# Sequence variants of a minibinder against Escherichia coli YhcO

The target is YhcO, an uncharacterized protein from Escherichia coli O157:H7, and the binder is a 65-residue helical miniprotein.

Target sequence: MNIYTFDFDEIESQEDFYRDFSQTFGLAKDKVRDLDSLWDVLMNDVLPLPLEIEFVHLGEKTRRRFGALILLFDEAEEELEGHLRFNVRH

Starting binder sequence: PTAEEIRIHGTEAMIEGLIGYLKEEIAKMAAKGNGPKNKREIKENESYLDNLLKVQERLLEKLAQ

Here is the predicted structure of the unmutated complex.
Amino acid sequence: MNIYTFDFDEIESQEDFYRDFSQTFGLAKDKVRDLDSLWDVLMNDVLPLPLEIEFVHLGEKTRRRFGALILLFDEAEEELEGHLRFNVRH
Amino acid sequence: PTAEEIRIHGTEAMIEGLIGYLKEEIAKMAAKGNGPKNKREIKENESYLDNLLKVQERLLEKLAQ
Repeated sequence: MNIYTFDFDEIESQEDFYRDFSQTFGLAKDKVRDLDSLWDVLMNDVLPLPLEIEFVHLGEKTRRRFGALILLFDEAEEELEGHLRFNVRH
Repeated sequence: PTAEEIRIHGTEAMIEGLIGYLKEEIAKMAAKGNGPKNKREIKENESYLDNLLKVQERLLEKLAQ
């Protein structure tokens, strides 16, 4: 299982995350541009499952700013029955 | 209640807290004035709030099943 880590010391906006996510998985520009398009990518067998997504360096304010993103990945882990794993590390 | 129901209710409480936080932050920004940087930050946080509301709606639909 491959682990893909996103560092929130370097990611300041949701656009930064979408860019980094797209580069990580070799996705076309603008395929992932909001939560709806991200959800579609997660659900439609686009990514090489099984895999783990890991968020690191999430401070309290950053957790609040990216709350919807975190919850989307939690929901995706449940929907994909653990074939996508999601972890937030300090 | 099942383990999943306990997890969902914990998530619901977290979502409500995040929504309240973002509403307060937007109100604080609106009180500061109408500069273009401030307007952009308000719009960005309104987008984050809209996203949380979509997630909340999906979670509430799961609870209703």

The site on the target is mostly helical. Leu35, Trp39, Ala68, Leu71 and Leu72 supply nonpolar surface. Gln14 and the basic Lys61, Arg64 and Arg65 provide polar groups, as do the acidic Asp34, Asp36, Glu75, Glu78 and Glu79.

All structures and binding outcomes here are computed, and none has been measured. Each trial edits the running best, which at first is the starting design.

## Trial 1: K54N+V55N

In terms of binding the target, K54N+V55N presumably leaves the binder as poor as the starting design. Asparagine replaces a charged residue and a nonpolar one in binder helix 2. Neither version can be placed reliably on the target, so there are no contacts to compare, and the edits are dropped.

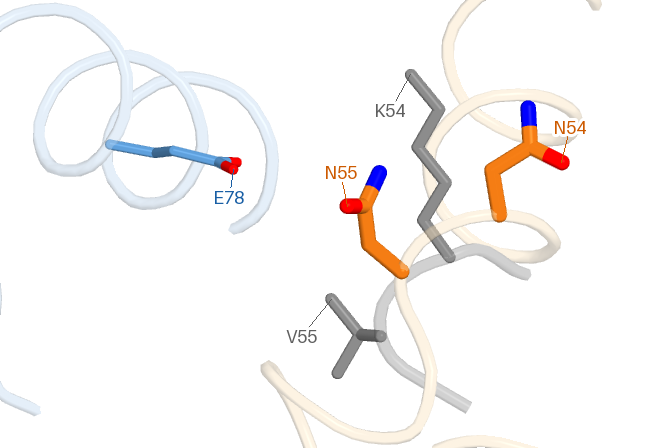
K54N+V55N near target Glu78, with the old binder laid onto the new pose, old side chains in gray, new ones in orange and the target in blue. Throughout, dashed lines are the polar contacts of just the one model drawn; the text follows the consensus of the predictions, so the two can differ.

## Trial 2: Y21D+E44S

According to the prediction, Y21D+E44S makes the binder no better or worse at holding the target. Binder helix 1 trades an aromatic ring for an acid, while helix 2 trades an acid for a small hydroxyl. The binding mode remains uncertain, and the starting design stays.

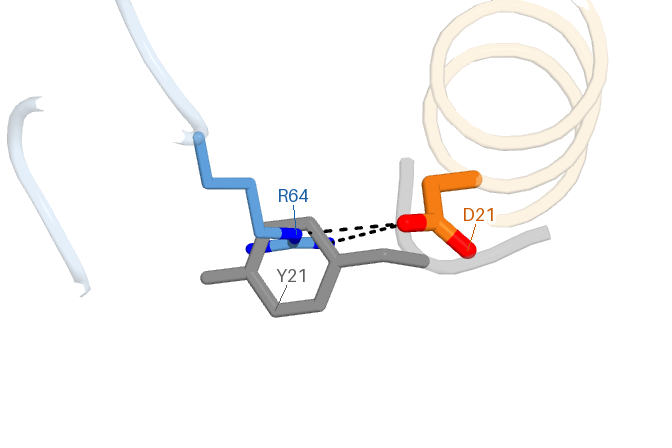
Y21D shown with target Arg64.

## Trial 3: Y48T+K62R

Incorporating Y48T+K62R is not expected to alter the poor affinity. Threonine removes a large ring from binder helix 2, and arginine preserves the positive charge at position 62. Again there is no trustworthy complex to interpret, and neither edit is kept.

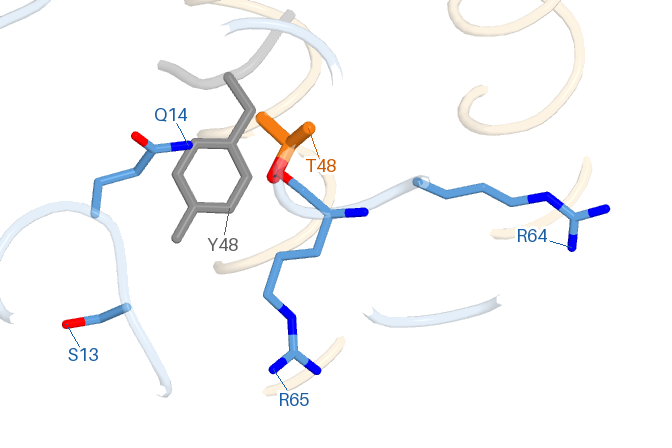
Y48T shown with target Ser13, Gln14, Arg64 and Arg65.

## Trial 4: R58L

What R58L does, basically, is boost predicted binding. The binder now takes a well-defined position, with its Leu58 resting against target Asp36 and Trp39. Leucine can cover a tryptophan ring without the cost of burying a charge, which plausibly explains its advantage over arginine. Because this edit comes alone, the credit is unambiguous, and the variant becomes the running best.

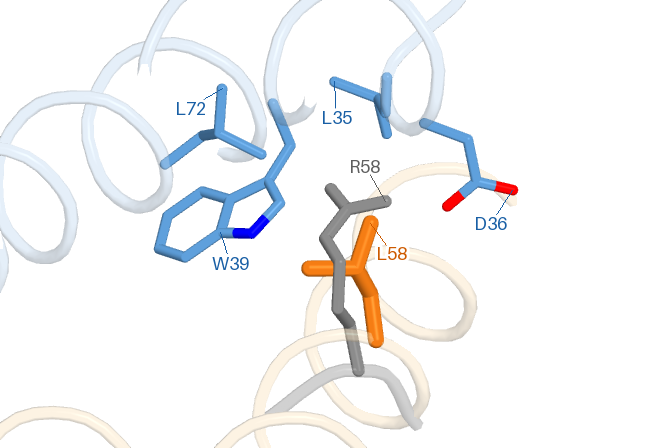
R58L with target Leu35, Asp36, Trp39 and Leu72, the old binder laid onto the new pose.

## Trial 5: N51T+K62V

For binding the target, N51T+K62V is predicted to be far inferior to the running best. Beforehand, binder Asn51 hydrogen-bonds to target Gln14, and binder Lys62 lies against target Trp39. Afterward, the binder has no dependable placement. Both replacements branch at the beta carbon, offering little reach and often fitting helices poorly. Either could be responsible, and both are discarded.

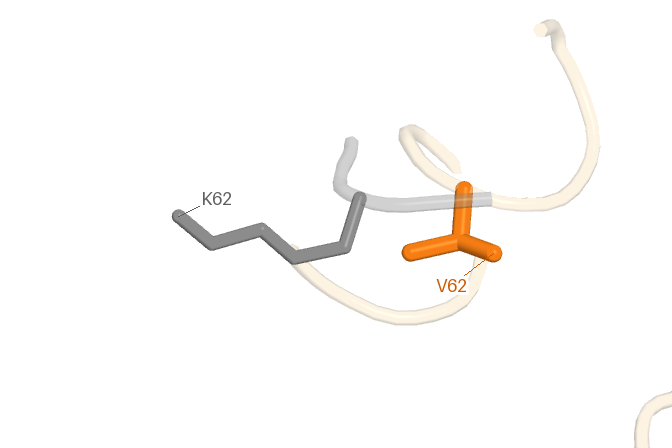
K62V, with the old binder laid onto the new pose and no target residue near enough to draw.

## Trial 6: Y21Q+L22D+L58A

According to the prediction, Y21Q+L22D+L58A makes the binder worse at holding the target. In the running best, binder Tyr21 leans on target Arg64, which binder Leu22 just grazes, and binder Leu58 covers target Asp36 and Trp39. With the edits, the pose becomes uncertain. Alanine may be too short to stand in for Leu58, although the other edits could contribute. The R58L design stays.

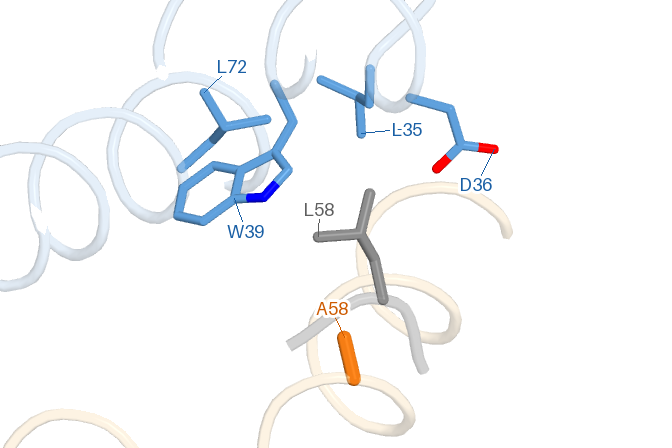
L58A shown with target Leu35, Asp36, Trp39 and Leu72.

## Trial 7: Y21I

Incorporating Y21I leaves computed affinity about the same. Isoleucine gives up the tyrosine's contact with target Arg64. Elsewhere, binder Arg7 gains a hydrogen bond to the backbone of target Asp74, and target Asp36 exchanges its contact with binder Leu58 for a salt bridge with binder Lys54. These shifts may offset one another. The ring appears dispensable here, but the edit is not carried forward.

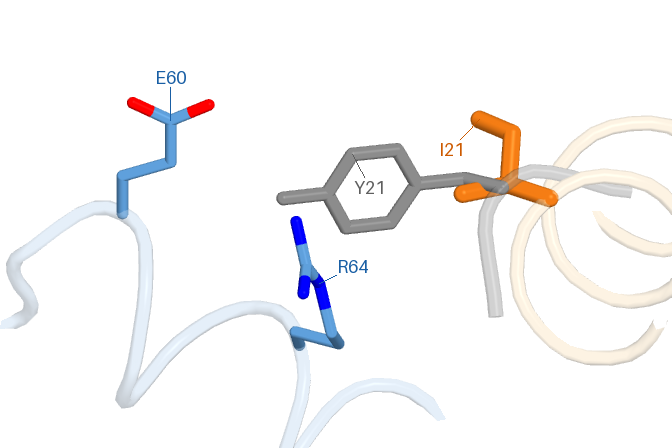
Y21I shown with target Glu60 and Arg64.

## Trial 8: M29T+K39R+L49I

What M29T+K39R+L49I does is greatly boost modelled binding. None of these positions touches the target consistently, before or after. Elsewhere, binder Lys54 gains a salt bridge with target Asp36, and binder Lys62 meets target Glu75, while binder Val55 and Leu58 lose contact with target Leu72 and Asp36, respectively. An indirect effect on how the helices sit is possible, but the contacts do not explain so large a gain. All three edits enter the running best.

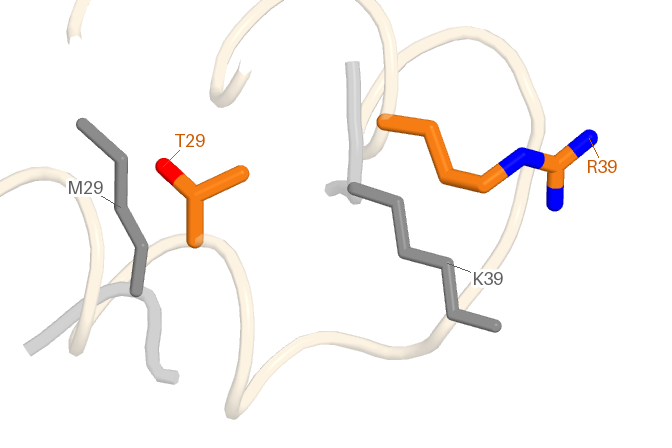
M29T and K39R, with no target residue close enough to draw.

## Trial 9: E12L+Y48E

In terms of predicted binding, E12L+Y48E makes the binder far superior to the running best. Binder position 12 has no lasting target contact in either form. Binder Tyr48 lies against target Arg65 and hydrogen-bonds to it. Its replacement, Glu48, still lies against that arginine but hydrogen-bonds to the backbone of target Gly67 and Ala68.

A carboxylate is a good acceptor for exposed backbone NH groups, and the neighbouring arginines should welcome its charge. That makes Y48E the likelier cause, though this trial does not isolate it. Both edits are carried forward.

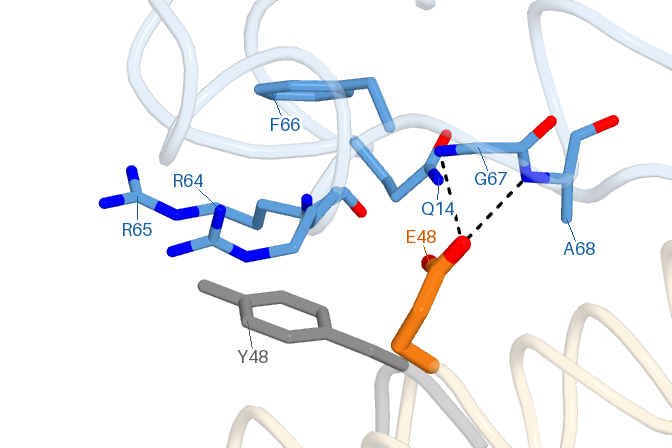
Y48E shown with target Gln14 and the stretch from Arg64 to Ala68.

## Trial 10: L59Y

According to the prediction, L59Y makes the binder about equally good at holding the target. Tyrosine keeps the leucine's contact with target Glu75 and adds a hydrogen bond to it. Among other shifts, binder Glu41 gains a salt bridge with target Lys61, while target Glu78 loses its bridge with binder Arg7 and ends up near the like-charged binder Glu4. An added hydrogen bond need not bring a net gain, and Leu59 stays.

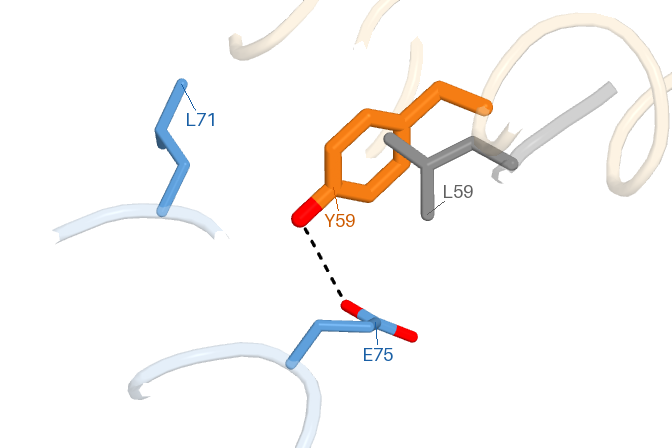
L59Y shown with target Leu71 and Glu75.

## Trial 11: L52Y+K54L

Incorporating L52Y+K54L is expected to leave affinity roughly unchanged. Binder Leu52 touches target Ala68, and the larger tyrosine extends over target Gly67 and Leu71 too. At binder position 54, leucine keeps the lysine's contact with target Leu35 and Asp36 but cannot form its salt bridge. Wider coverage may balance the lost charge pairing, or both positions may simply be tolerant. The running best is unchanged.

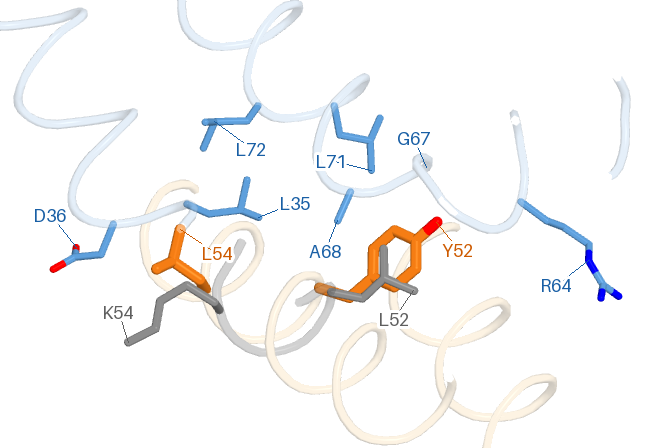
L52Y+K54L shown with target residues including Leu35, Asp36, Gly67, Ala68 and Leu71.

## Trial 12: E4K+L52N

What E4K+L52N does is sharply reduce predicted binding. Replacing binder Glu4 removes a likely repulsion from target Glu79, although the lysine finds no partner. Binder Asn52 only brushes target Ala68 and Leu71, whereas leucine sits firmly against Ala68. A polar amide is costly to strip of water beside a nonpolar patch, so L52N is the stronger suspect, consistent with the tolerance for tyrosine's ring. E4K cannot be ruled out, and neither edit is kept.

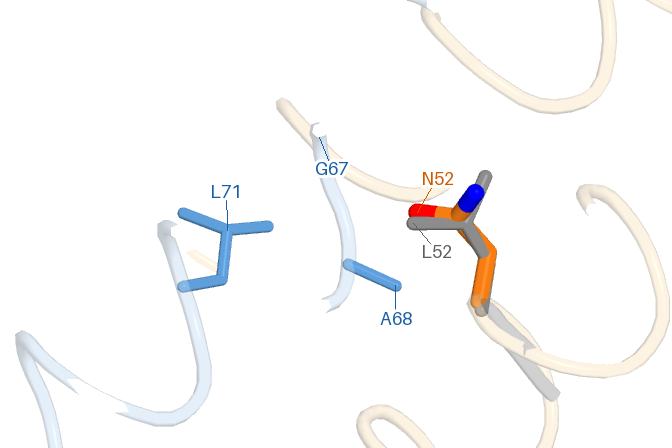
L52N shown with target Gly67, Ala68 and Leu71.

## Trial 13: E48Y+N51M

For binding the target, E48Y+N51M is computed to be far inferior to the running best. Binder Tyr48 touches target Gln14 and Arg65 but lacks glutamate's hydrogen bonds to the target backbone. Binder Met51 keeps asparagine's contact with target Leu35 and also reaches Gln14. Binder Arg7, meanwhile, loses its salt bridge with target Glu75. The result supports a role for Glu48, though methionine may share the blame. Both edits are dropped.

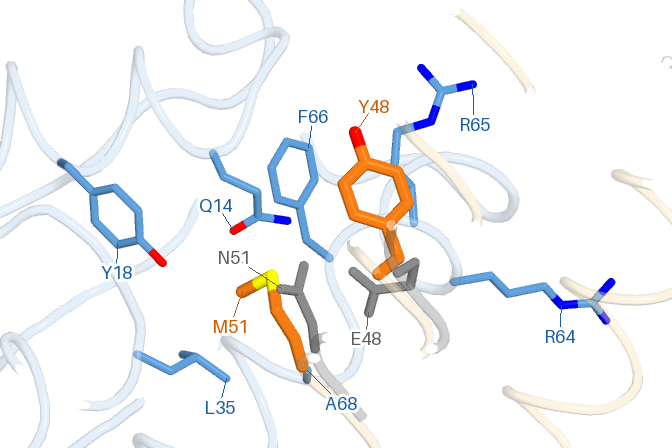
E48Y+N51M shown with target residues including Gln14, Leu35, Arg65 and Ala68.

## Trial 14: E4H+R7H+E48Q

According to the prediction, E4H+R7H+E48Q makes the binder worse at holding the target. Binder His4 touches target Glu79 without the former charge conflict and hydrogen-bonds to the backbone of target Glu78. Binder His7 hydrogen-bonds to target Asp74 and Glu75, replacing arginine's salt bridges with Glu75 and Glu78.

Binder Gln48 stays against target Arg65 but loses the backbone hydrogen bonds. Glutamine has nearly the shape of glutamate, which suggests that those bonds depend on the carboxylate. The lost salt bridges could also account for the decline, and the running best stands.

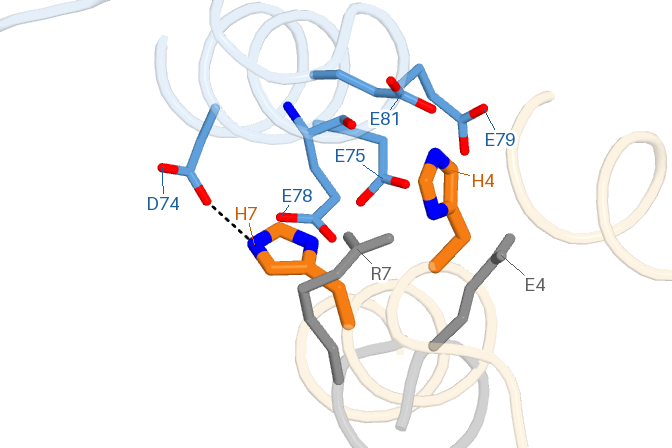
E4H and R7H shown with target Asp74, Glu75, Glu78, Glu79 and Glu81.

## Trial 15: L22H+E57K

Incorporating L22H+E57K is predicted to boost affinity. Binder Leu22 has no persistent target contact in the running best, whereas His22 hydrogen-bonds to the backbone of target Arg64. Binder Leu18 also settles against that arginine. Binder position 57 makes no regular contact either way, though its charge reversal might suit the target's acidic residues from a distance. The new hydrogen bond is a plausible but unproven cause, and both edits join the running best.

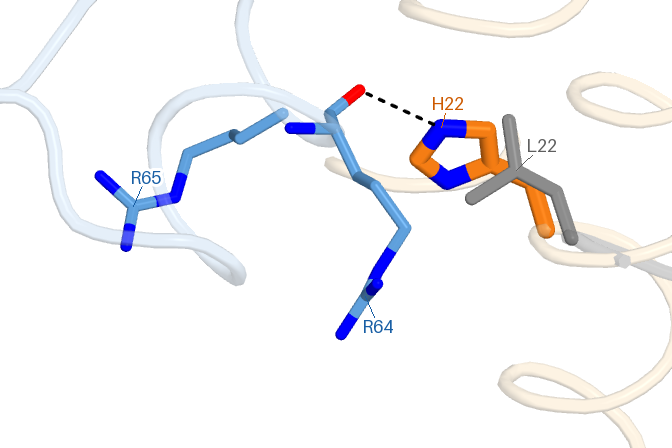
L22H shown with target Arg64 and Arg65.

## Trial 16: A3E+I19M

What A3E+I19M does, basically, is leave modelled binding as it was. Both positions lie in binder helix 1, and neither engages the target before or after, which fits a neutral result. Binder Lys62 gains some contact with target Glu79, to no evident benefit. The edits are not retained.

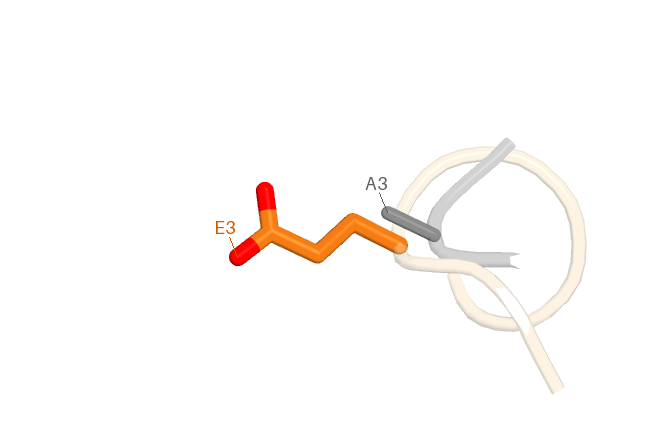
A3E, with no target residue within drawing range.

## Trial 17: I15W+K54Y

In terms of predicted binding, I15W+K54Y puts the binder roughly on par with the running best. Despite its size, binder Trp15 only skims target Leu71, which isoleucine contacts well. That leucine also loses binder Thr11 as a neighbour and gains binder Leu18. Binder Tyr54 replaces the salt bridge to target Asp36 with a hydrogen bond and spreads onto target Leu35 and Leu72. Gains and losses may cancel, and neither edit is kept.

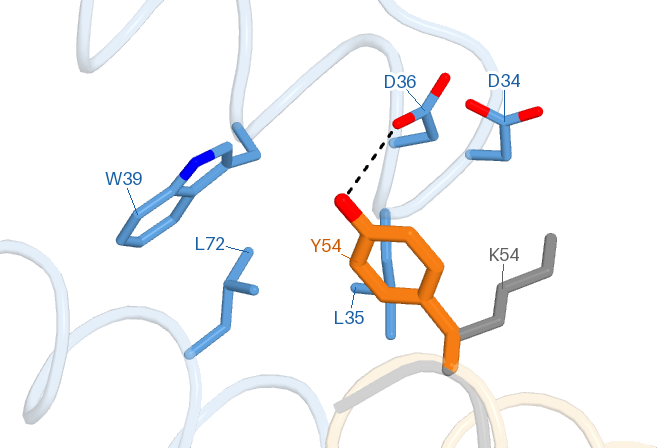
K54Y shown with target Asp34, Leu35, Asp36, Trp39 and Leu72.

## The overall best design

The best variant is that of trial 15, carrying E12L+L22H+M29T+K39R+Y48E+L49I+E57K+R58L. It is predicted to bind far better than the starting design, with a confidently modelled interface.

Final binder sequence: PTAEEIRIHGTLAMIEGLIGYHKEEIAKTAAKGNGPKNRREIKENESEIDNLLKVQKLLLEKLAQ

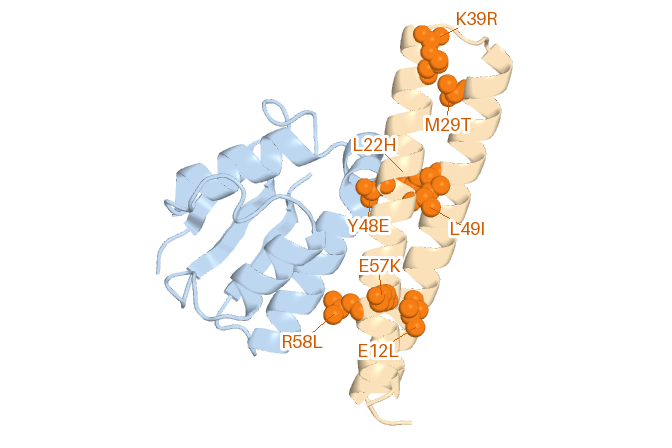
The whole final complex, with the target in pale blue, the binder in pale orange and side chains that differ from the start as orange spheres.

## What this target wants from a binder

On binder helix 2, the predictions favor leucine at 58 against target Trp39, the only gain traced to a single edit. They also favor glutamate at 48, bonded to target Gln14 and the backbone of Gly67 and Ala68. Between these, binder Asn51 meets target Leu35, and the nonpolar binder Leu52 and Val55 cover target Ala68. Binder position 54, beside target Asp36, appears to accept lysine, leucine or tyrosine, and positions 52 and 59 seem to take leucine or tyrosine.

On helix 1, the favored design sets Thr11 and Ile15 against target Leu71 and gathers Leu18, Tyr21 and a hydrogen-bonding His22 around target Arg64. Positive side chains from both binder helices, Arg7 and Lys62, pair with the target's acidic cluster of Glu75, Glu78 and Glu79.

The predictions disfavor arginine at binder position 58. With less certainty, because these edits come in groups, they also argue against alanine at 58, tyrosine or glutamine at 48, a small polar residue at 52, threonine or methionine at 51, and removing the positive charge at 7 or 62.